Redesigning a minibinder against HisH

Our target is the imidazole glycerol phosphate synthase subunit HisH from Acetoanaerobium: MIGILDYNAGNLKSVESALENIEAKSMVITCPAQLSEISGLIIPGVGSFKTAIENLKAKGFTKEVISEFAKTKKVLGICLGMQIFYDFGTEEGLSTGLGFFSGKVDLLDKAVVTPHMGWNQIELRKSTRLTRGLDDKFDGYFAHSYRAYEQKDEVVGICSYTEDMPVIVAKDNIYGLQFHPEKSGNSGLKILRNFKEMCYENYTICRH

Our starting design is a 68-residue minibinder: MRLPPRMTREELEEAARRYDLKLEEFRSDGGIYVVLYDKDDGRPYAAYQLDPETGVYRLVIRWPRRRR

Backbone model:
Amino acid sequence: MIGILDYNAGNLKSVESALENIEAKSMVITCPAQLSEISGLIIPGVGSFKTAIENLKAKGFTKEVISEFAKTKKVLGICLGMQIFYDFGTEEGLSTGLGFFSGKVDLLDKAVVTPHMGWNQIELRKSTRLTRGLDDKFDGYFAHSYRAYEQKDEVVGICSYTEDMPVIVAKDNIYGLQFHPEKSGNSGLKILRNFKEMCYENYTICRH
Amino acid sequence: MRLPPRMTREELEEAARRYDLKLEEFRSDGGIYVVLYDKDDGRPYAAYQLDPETGVYRLVIRWPRRRR
């Protein structure tokens, strides 16, 4: 059972439809008590970093709650859901993120077209379970005005949009996608299918 | 280490030197900010917002320390 977090940030229906298309059972999650009913969590969303963080806190999904879940189960953030995993965001003033990944979320470079809207190429820089079976370069659908800056070991894939920007990130059991896999055709569905498989497998304790 | 809730720019720069923090200034919709980063792990430690009327920076975010 894959949980889809509903924290009033939108995009739930598109993710539900994509999971149904790959025959992944899902349920909408609205409070922390429901985390015991799921084997993996998707945090979707569109809109502002500030509103997302406020809504998460109001529903009780703190860093501590999500960290505890992520010790043994997989978490995937999509678009805004990836962004709130960072230290802070700058939209509508500074807001503290969940701090799973190092860096800030800030506006795209002034030199590029904003928003970044449409299909663009993703290039893999590392192998991970989430991207297994994908070519080193594939297309994804993007719709965002803000991006993550200052990641290091967590970057799995990039998109060159004047600068290389992180668009697939991973650390321990926490994964993030800047693009929308639910709208990215066969490659996006492959990523969601890989996430499904990761959620139902016995986790392997990684040697560190 | 505890940083004061209000500092001038000069005081922020001195605090950065004294406590070996990286200082970064940036602009957002909400104004002008300074973020002080821990040089060891590259993570933010504190954020201050400029009050344009007084020229004094006010503490707006303090991140928890993990190592101490």

The site consists mostly of target loops, where hydrophobic Phe88 and Leu94 lie among charged residues such as Asp87, Glu92 and, on a strand, Lys104. The binder faces them with four strands. Every structure and binding outcome here comes from computation, and none is measured. Each round mutates the current lead, initially the starting design, and only a higher-ranking variant replaces it.

Round one pairs p.Phe26Tyr with p.Pro44Ile, and the design ranks lower. Binder Phe26, on strand one, rests against target Phe88, Thr90 and Leu94, while Pro44, on strand three, meets target Asp87 and Phe88. The variant cannot be placed reliably, so we cannot separate the effects of the added hydroxyl and the lost proline.

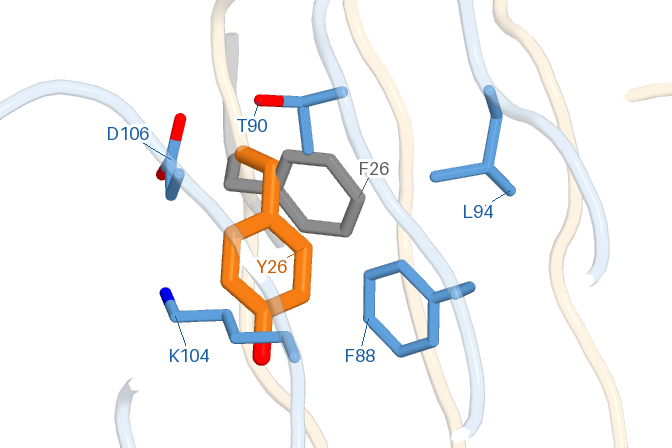
Here p.Phe26Tyr appears beside target Phe88, Thr90 and Leu94, with the old side chain gray, the new one orange and target residues blue. Only one of the repeated predictions is pictured each time, with dashes for its possible hydrogen bonds; the discussion ignores those that don't recur across predictions.

In round two, p.Tyr33Leu sends computed binding sharply down. Binder Tyr33, on strand two, lies against target Leu94, and with leucine the binding position becomes uncertain. Hydrophobic character alone is apparently not enough here.

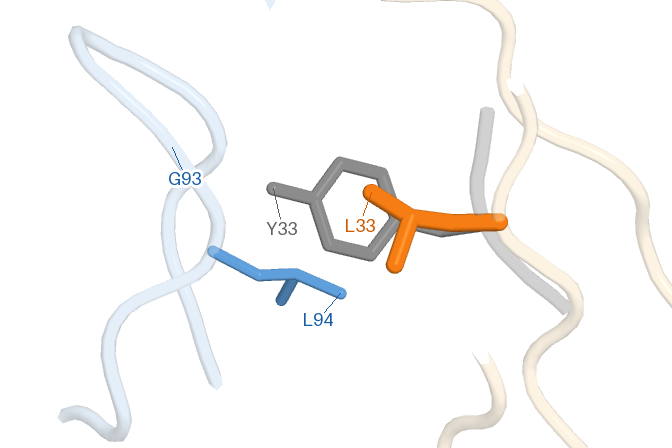
The mutation p.Tyr33Leu is shown with target Gly93 and Leu94.

Round three, p.Ile61Lys with p.Trp63Phe, is predicted to bind more weakly. The original strand-four residues cover target Leu94 and Phe88, respectively. A charge beside leucine or a smaller ring could each hurt, but there is no dependable complex to inspect.

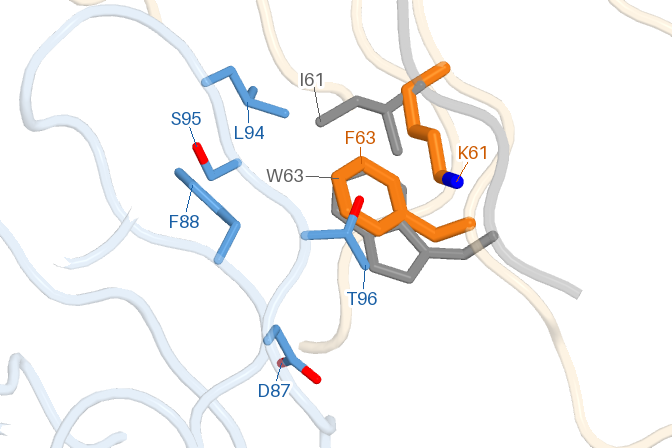
We see p.Ile61Lys and p.Trp63Phe with target Phe88 and Leu94.

Round four combines p.Glu24Asp and p.Tyr37Trp, and the modelled interaction gets stronger. Shortening binder residue 24, on strand one, gives up a salt bridge to target Lys104. On strand two, however, where Tyr37 only grazes target Phe88, tryptophan spreads across target Asp87, Phe88, Gly103 and Gln151, plausibly because its double ring offers more surface. Binder Lys22 also gains a hydrogen bond to target Gln151. We carry both mutations forward.

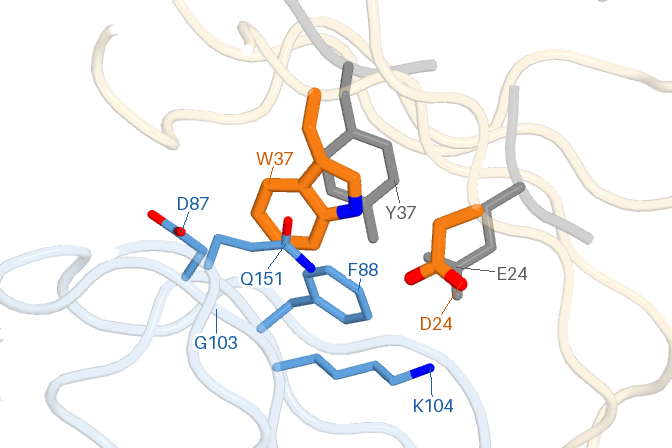
Target Asp87, Phe88, Gly103, Lys104 and Gln151 accompany p.Glu24Asp and p.Tyr37Trp.

Round five makes the reversal p.Trp37Tyr, which ranks lower. The broad contact shrinks to a light touch on target Phe88, binder Val35 loses that same ring, and binder Lys22 loses its hydrogen bond. Because Asp24 stays in the binder, this comparison isolates the tryptophan's benefit.

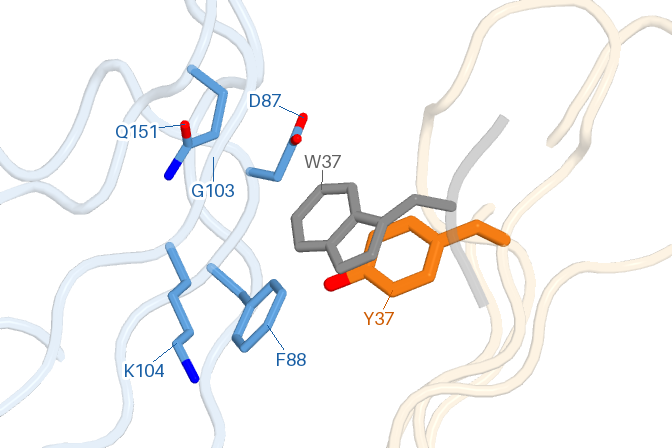
This view shows p.Trp37Tyr with target Phe88, Gly103 and Gln151.

With p.Trp37Glu in round six, computed binding falls steeply, and the binder has no trustworthy placement. Glutamate removes the aromatic surface and may bring negative charge too near target Asp87.

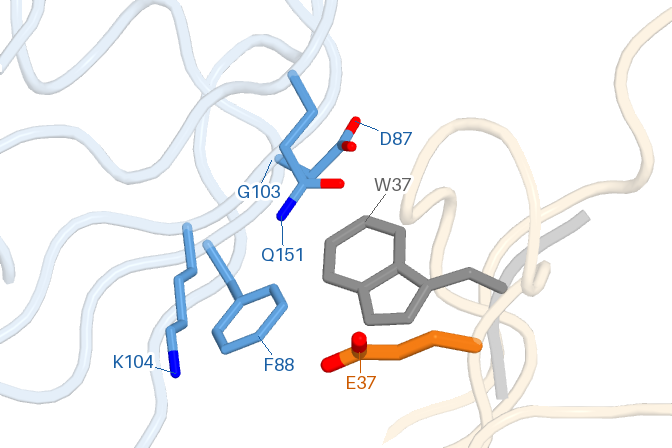
The mutation p.Trp37Glu appears with target Asp87, Phe88 and Gln151.

Round seven tries p.Val35Leu, and the design ranks far lower. Binder Val35, on strand two, touches target Phe88; leucine's contacts cannot be established. Valine's compact, beta-branched shape suits strands, and there may be no room for an extra carbon.

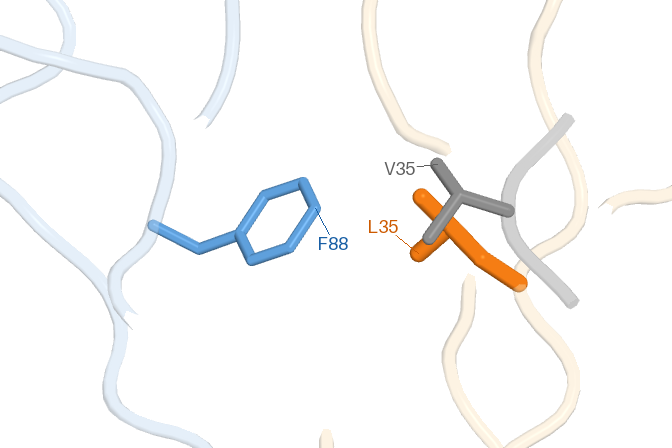
Here p.Val35Leu is drawn beside target Phe88.

In round eight, p.Asp24Tyr weakens the modelled interaction. Where aspartate makes only marginal contact, tyrosine leans on target Lys104 and hydrogen-bonds to target Asp106. Yet binder Lys22 loses its bond to target Gln151, and binder Phe26 comes off target Phe88. Local gains seem to be outweighed by losses elsewhere.

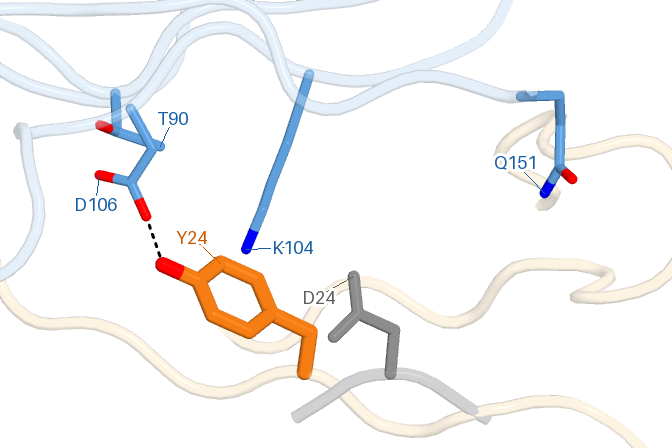
We see p.Asp24Tyr with target Lys104, Asp106 and Gln151.

Round nine joins p.Phe26Lys to p.Val35Leu and is predicted to bind much more weakly. Both original residues contact target Phe88, and the variant finds no convincing arrangement. Since the leucine is damaging alone, we learn little about the lysine.

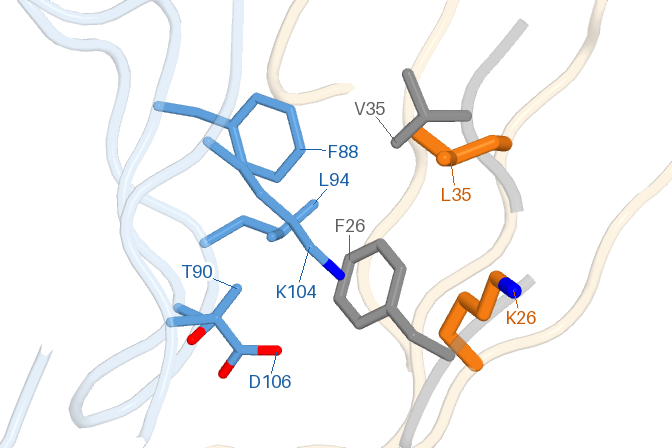
Target Phe88, Thr90 and Lys104 are drawn with p.Phe26Lys and p.Val35Leu.

Round ten brings p.Asp41Thr and p.Trp63Ser, and computed binding drops a long way. Binder Asp41, in a loop, only skims target Ser102 and Lys152, whereas Trp63 sits against target Phe88. Losing that large ring is a plausible cause, though the mutations are not separated and the new geometry is uncertain.

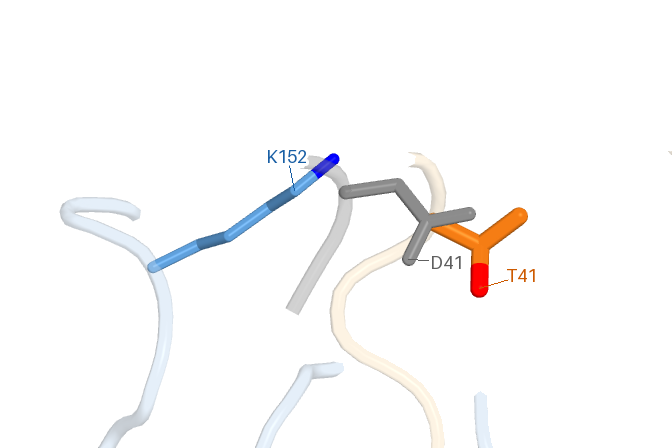
This close-up shows p.Asp41Thr and target Lys152.

In round eleven, p.Asp24Asn with p.Asp29Leu ranks lower. Binder position 24 stays at the fringe of target Lys104, while loop position 29 loses its hydrogen bond to the backbone of target Glu92, a bond no leucine side chain can make. The link from binder Lys22 to target Gln151 also goes. Either mutation could be responsible.

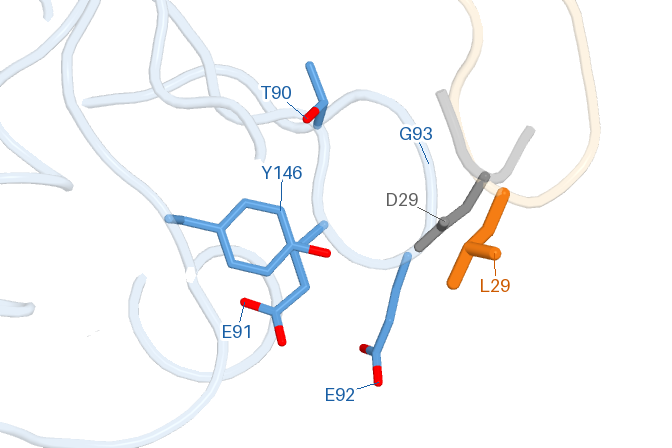
The mutation p.Asp29Leu is shown by target Glu91, Glu92 and Gly93.

Round twelve, p.Pro44Asn, leaves the modelled interaction much weaker. In the current lead, Pro44 nestles against target Asp87; with asparagine, the docking is unreliable. Proline's rigid ring may supply both a contact surface and the local backbone shape.

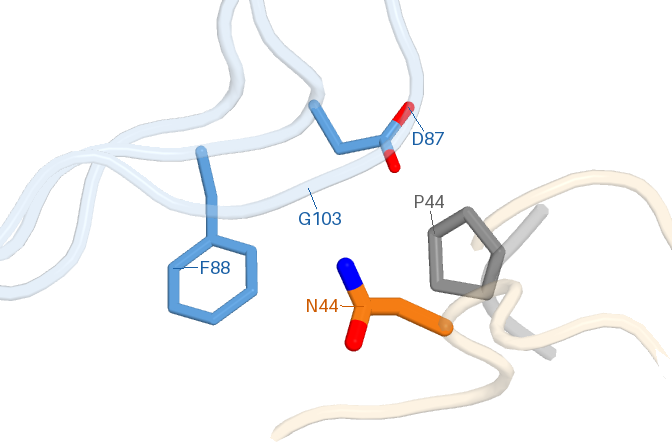
Here p.Pro44Asn appears with target Asp87, Phe88 and Gly103.

For round thirteen we have p.Tyr33Ser and p.Asp41Glu, and computed binding goes down. Serine still contacts target Leu94, and glutamate remains peripheral, so the mutated positions explain little. Elsewhere, despite some added packing, binder Lys22 and Asp29 lose their hydrogen bonds to the target, which may matter more.

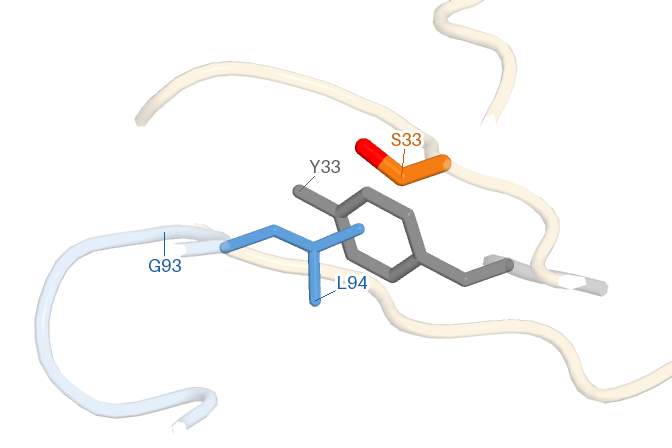
We see p.Tyr33Ser beside target Gly93 and Leu94.

Round fourteen introduces p.Arg43Lys, and the design is predicted to bind more tightly. Binder Arg43, on strand three, forms a salt bridge with target Asp87 but sits near the positive charge of target Lys63. Lysine keeps the bridge, avoids that close approach and hydrogen-bonds to the target backbone at Gly99 and Phe101. Its compact charged tip probably fits this loop better. This variant becomes the current lead.

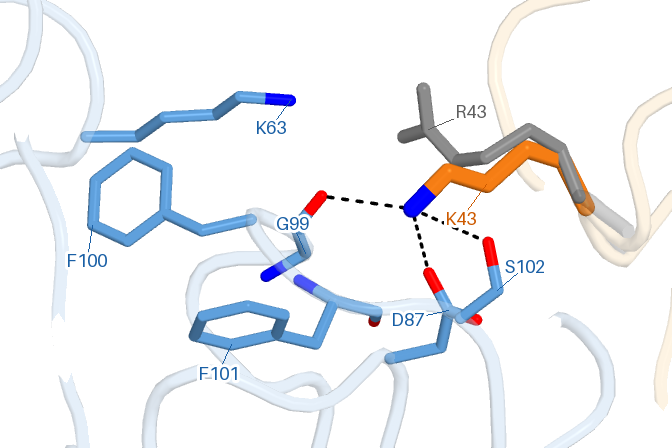
Target Lys63, Asp87, Gly99 and Phe101 are shown with p.Arg43Lys.

Round fifteen, p.Lys22Met plus p.Asp41Pro, ranks far lower. Binder position 41, previously marginal, gains a backbone hydrogen bond to target Lys152, but methionine gives up strand one's bond to target Gln151. That loss, or a stiffened loop, might account for the drop.

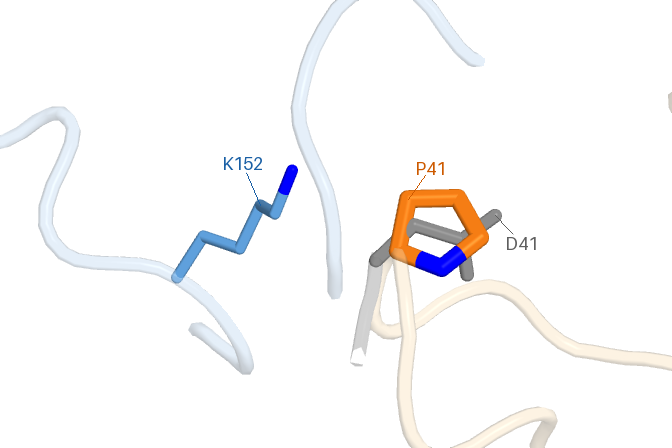
This view shows p.Asp41Pro with target Lys152.

In round sixteen, p.Pro44Arg and p.Ile61Asn greatly weaken the modelled interaction. Nonpolar side chains that meet target Asp87 and Leu94 both become polar, and no credible complex emerges. We therefore have no evidence that the arginine pairs with the nearby aspartate.

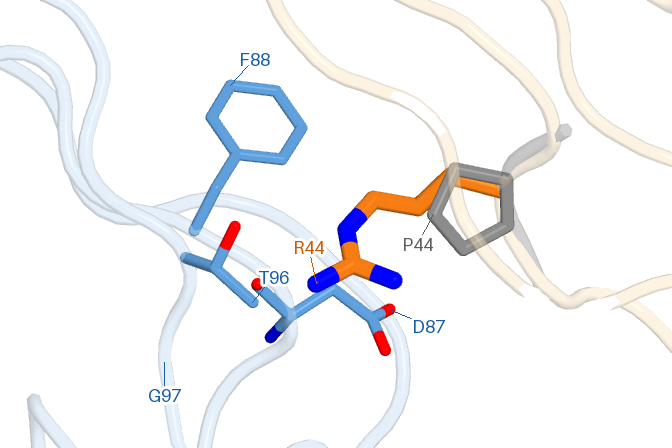
The variant with p.Pro44Arg is laid onto the earlier design's pose, beside target Asp87 and Phe88.

Round seventeen combines p.Phe26Ile with p.Tyr45Ala, and computed binding goes up. Isoleucine keeps the contacts with target Phe88 and Thr90 but lets go of Lys104. Binder position 45, on strand three, has no consistent target contact before or after. Meanwhile, binder Ser28 trades hydrogen bonds with target Thr90 and Asp106 for bonds to the backbone of Thr90 and Gly93, and binder Tyr33 reaches target Gly93. The binder may sit better against this loop, though neither mutation can take sole credit. We keep both.

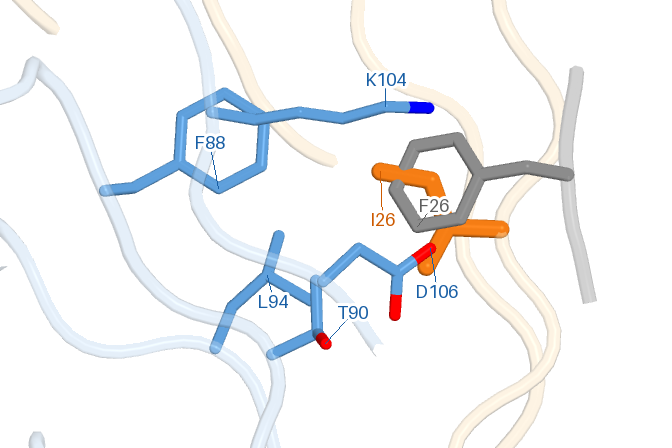
The mutation p.Phe26Ile appears with target Phe88, Thr90 and Lys104.

The best design thus carries p.Glu24Asp, p.Phe26Ile, p.Tyr37Trp, p.Arg43Lys and p.Tyr45Ala. It ranks far higher than the start, and its interface is predicted with confidence. Its sequence is: MRLPPRMTREELEEAARRYDLKLDEIRSDGGIYVVLWDKDDGKPAAAYQLDPETGVYRLVIRWPRRRR

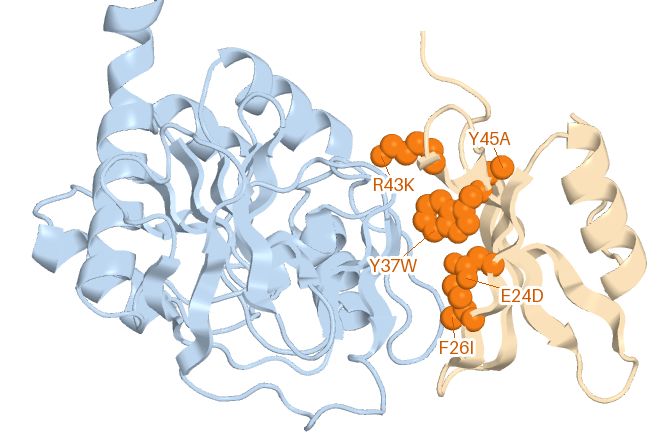
The whole final complex shows the target in pale blue, the binder in pale orange and side chains that differ from the start as orange spheres.

So what does this target want? The predictions favor a closely fitted nonpolar surface around target Phe88, supplied by binder Ile26, Val35, Trp37, Pro44 and Trp63, with binder Tyr33 and Ile61 covering target Leu94. Single mutations give the clearest support for a broad aromatic at 37, compact valine at 35, proline at 44 and tyrosine at 33. The evidence at 26, 61 and 63 comes only from paired mutations.

Around that core, the predictions favor well-placed polar groups. Binder Lys43 pairs with target Asp87 and bonds to the neighboring backbone, small polar residues at binder positions 28 and 29 engage the target backbone at Thr90, Glu92 and Gly93, and binder Asp24 forms a salt bridge with target Lys104 in the final model. The predictions argue against putting charged or small polar residues into the core, assuming that one hydrophobic side chain can stand in for another, and adding a contact at the edge at the expense of established ones.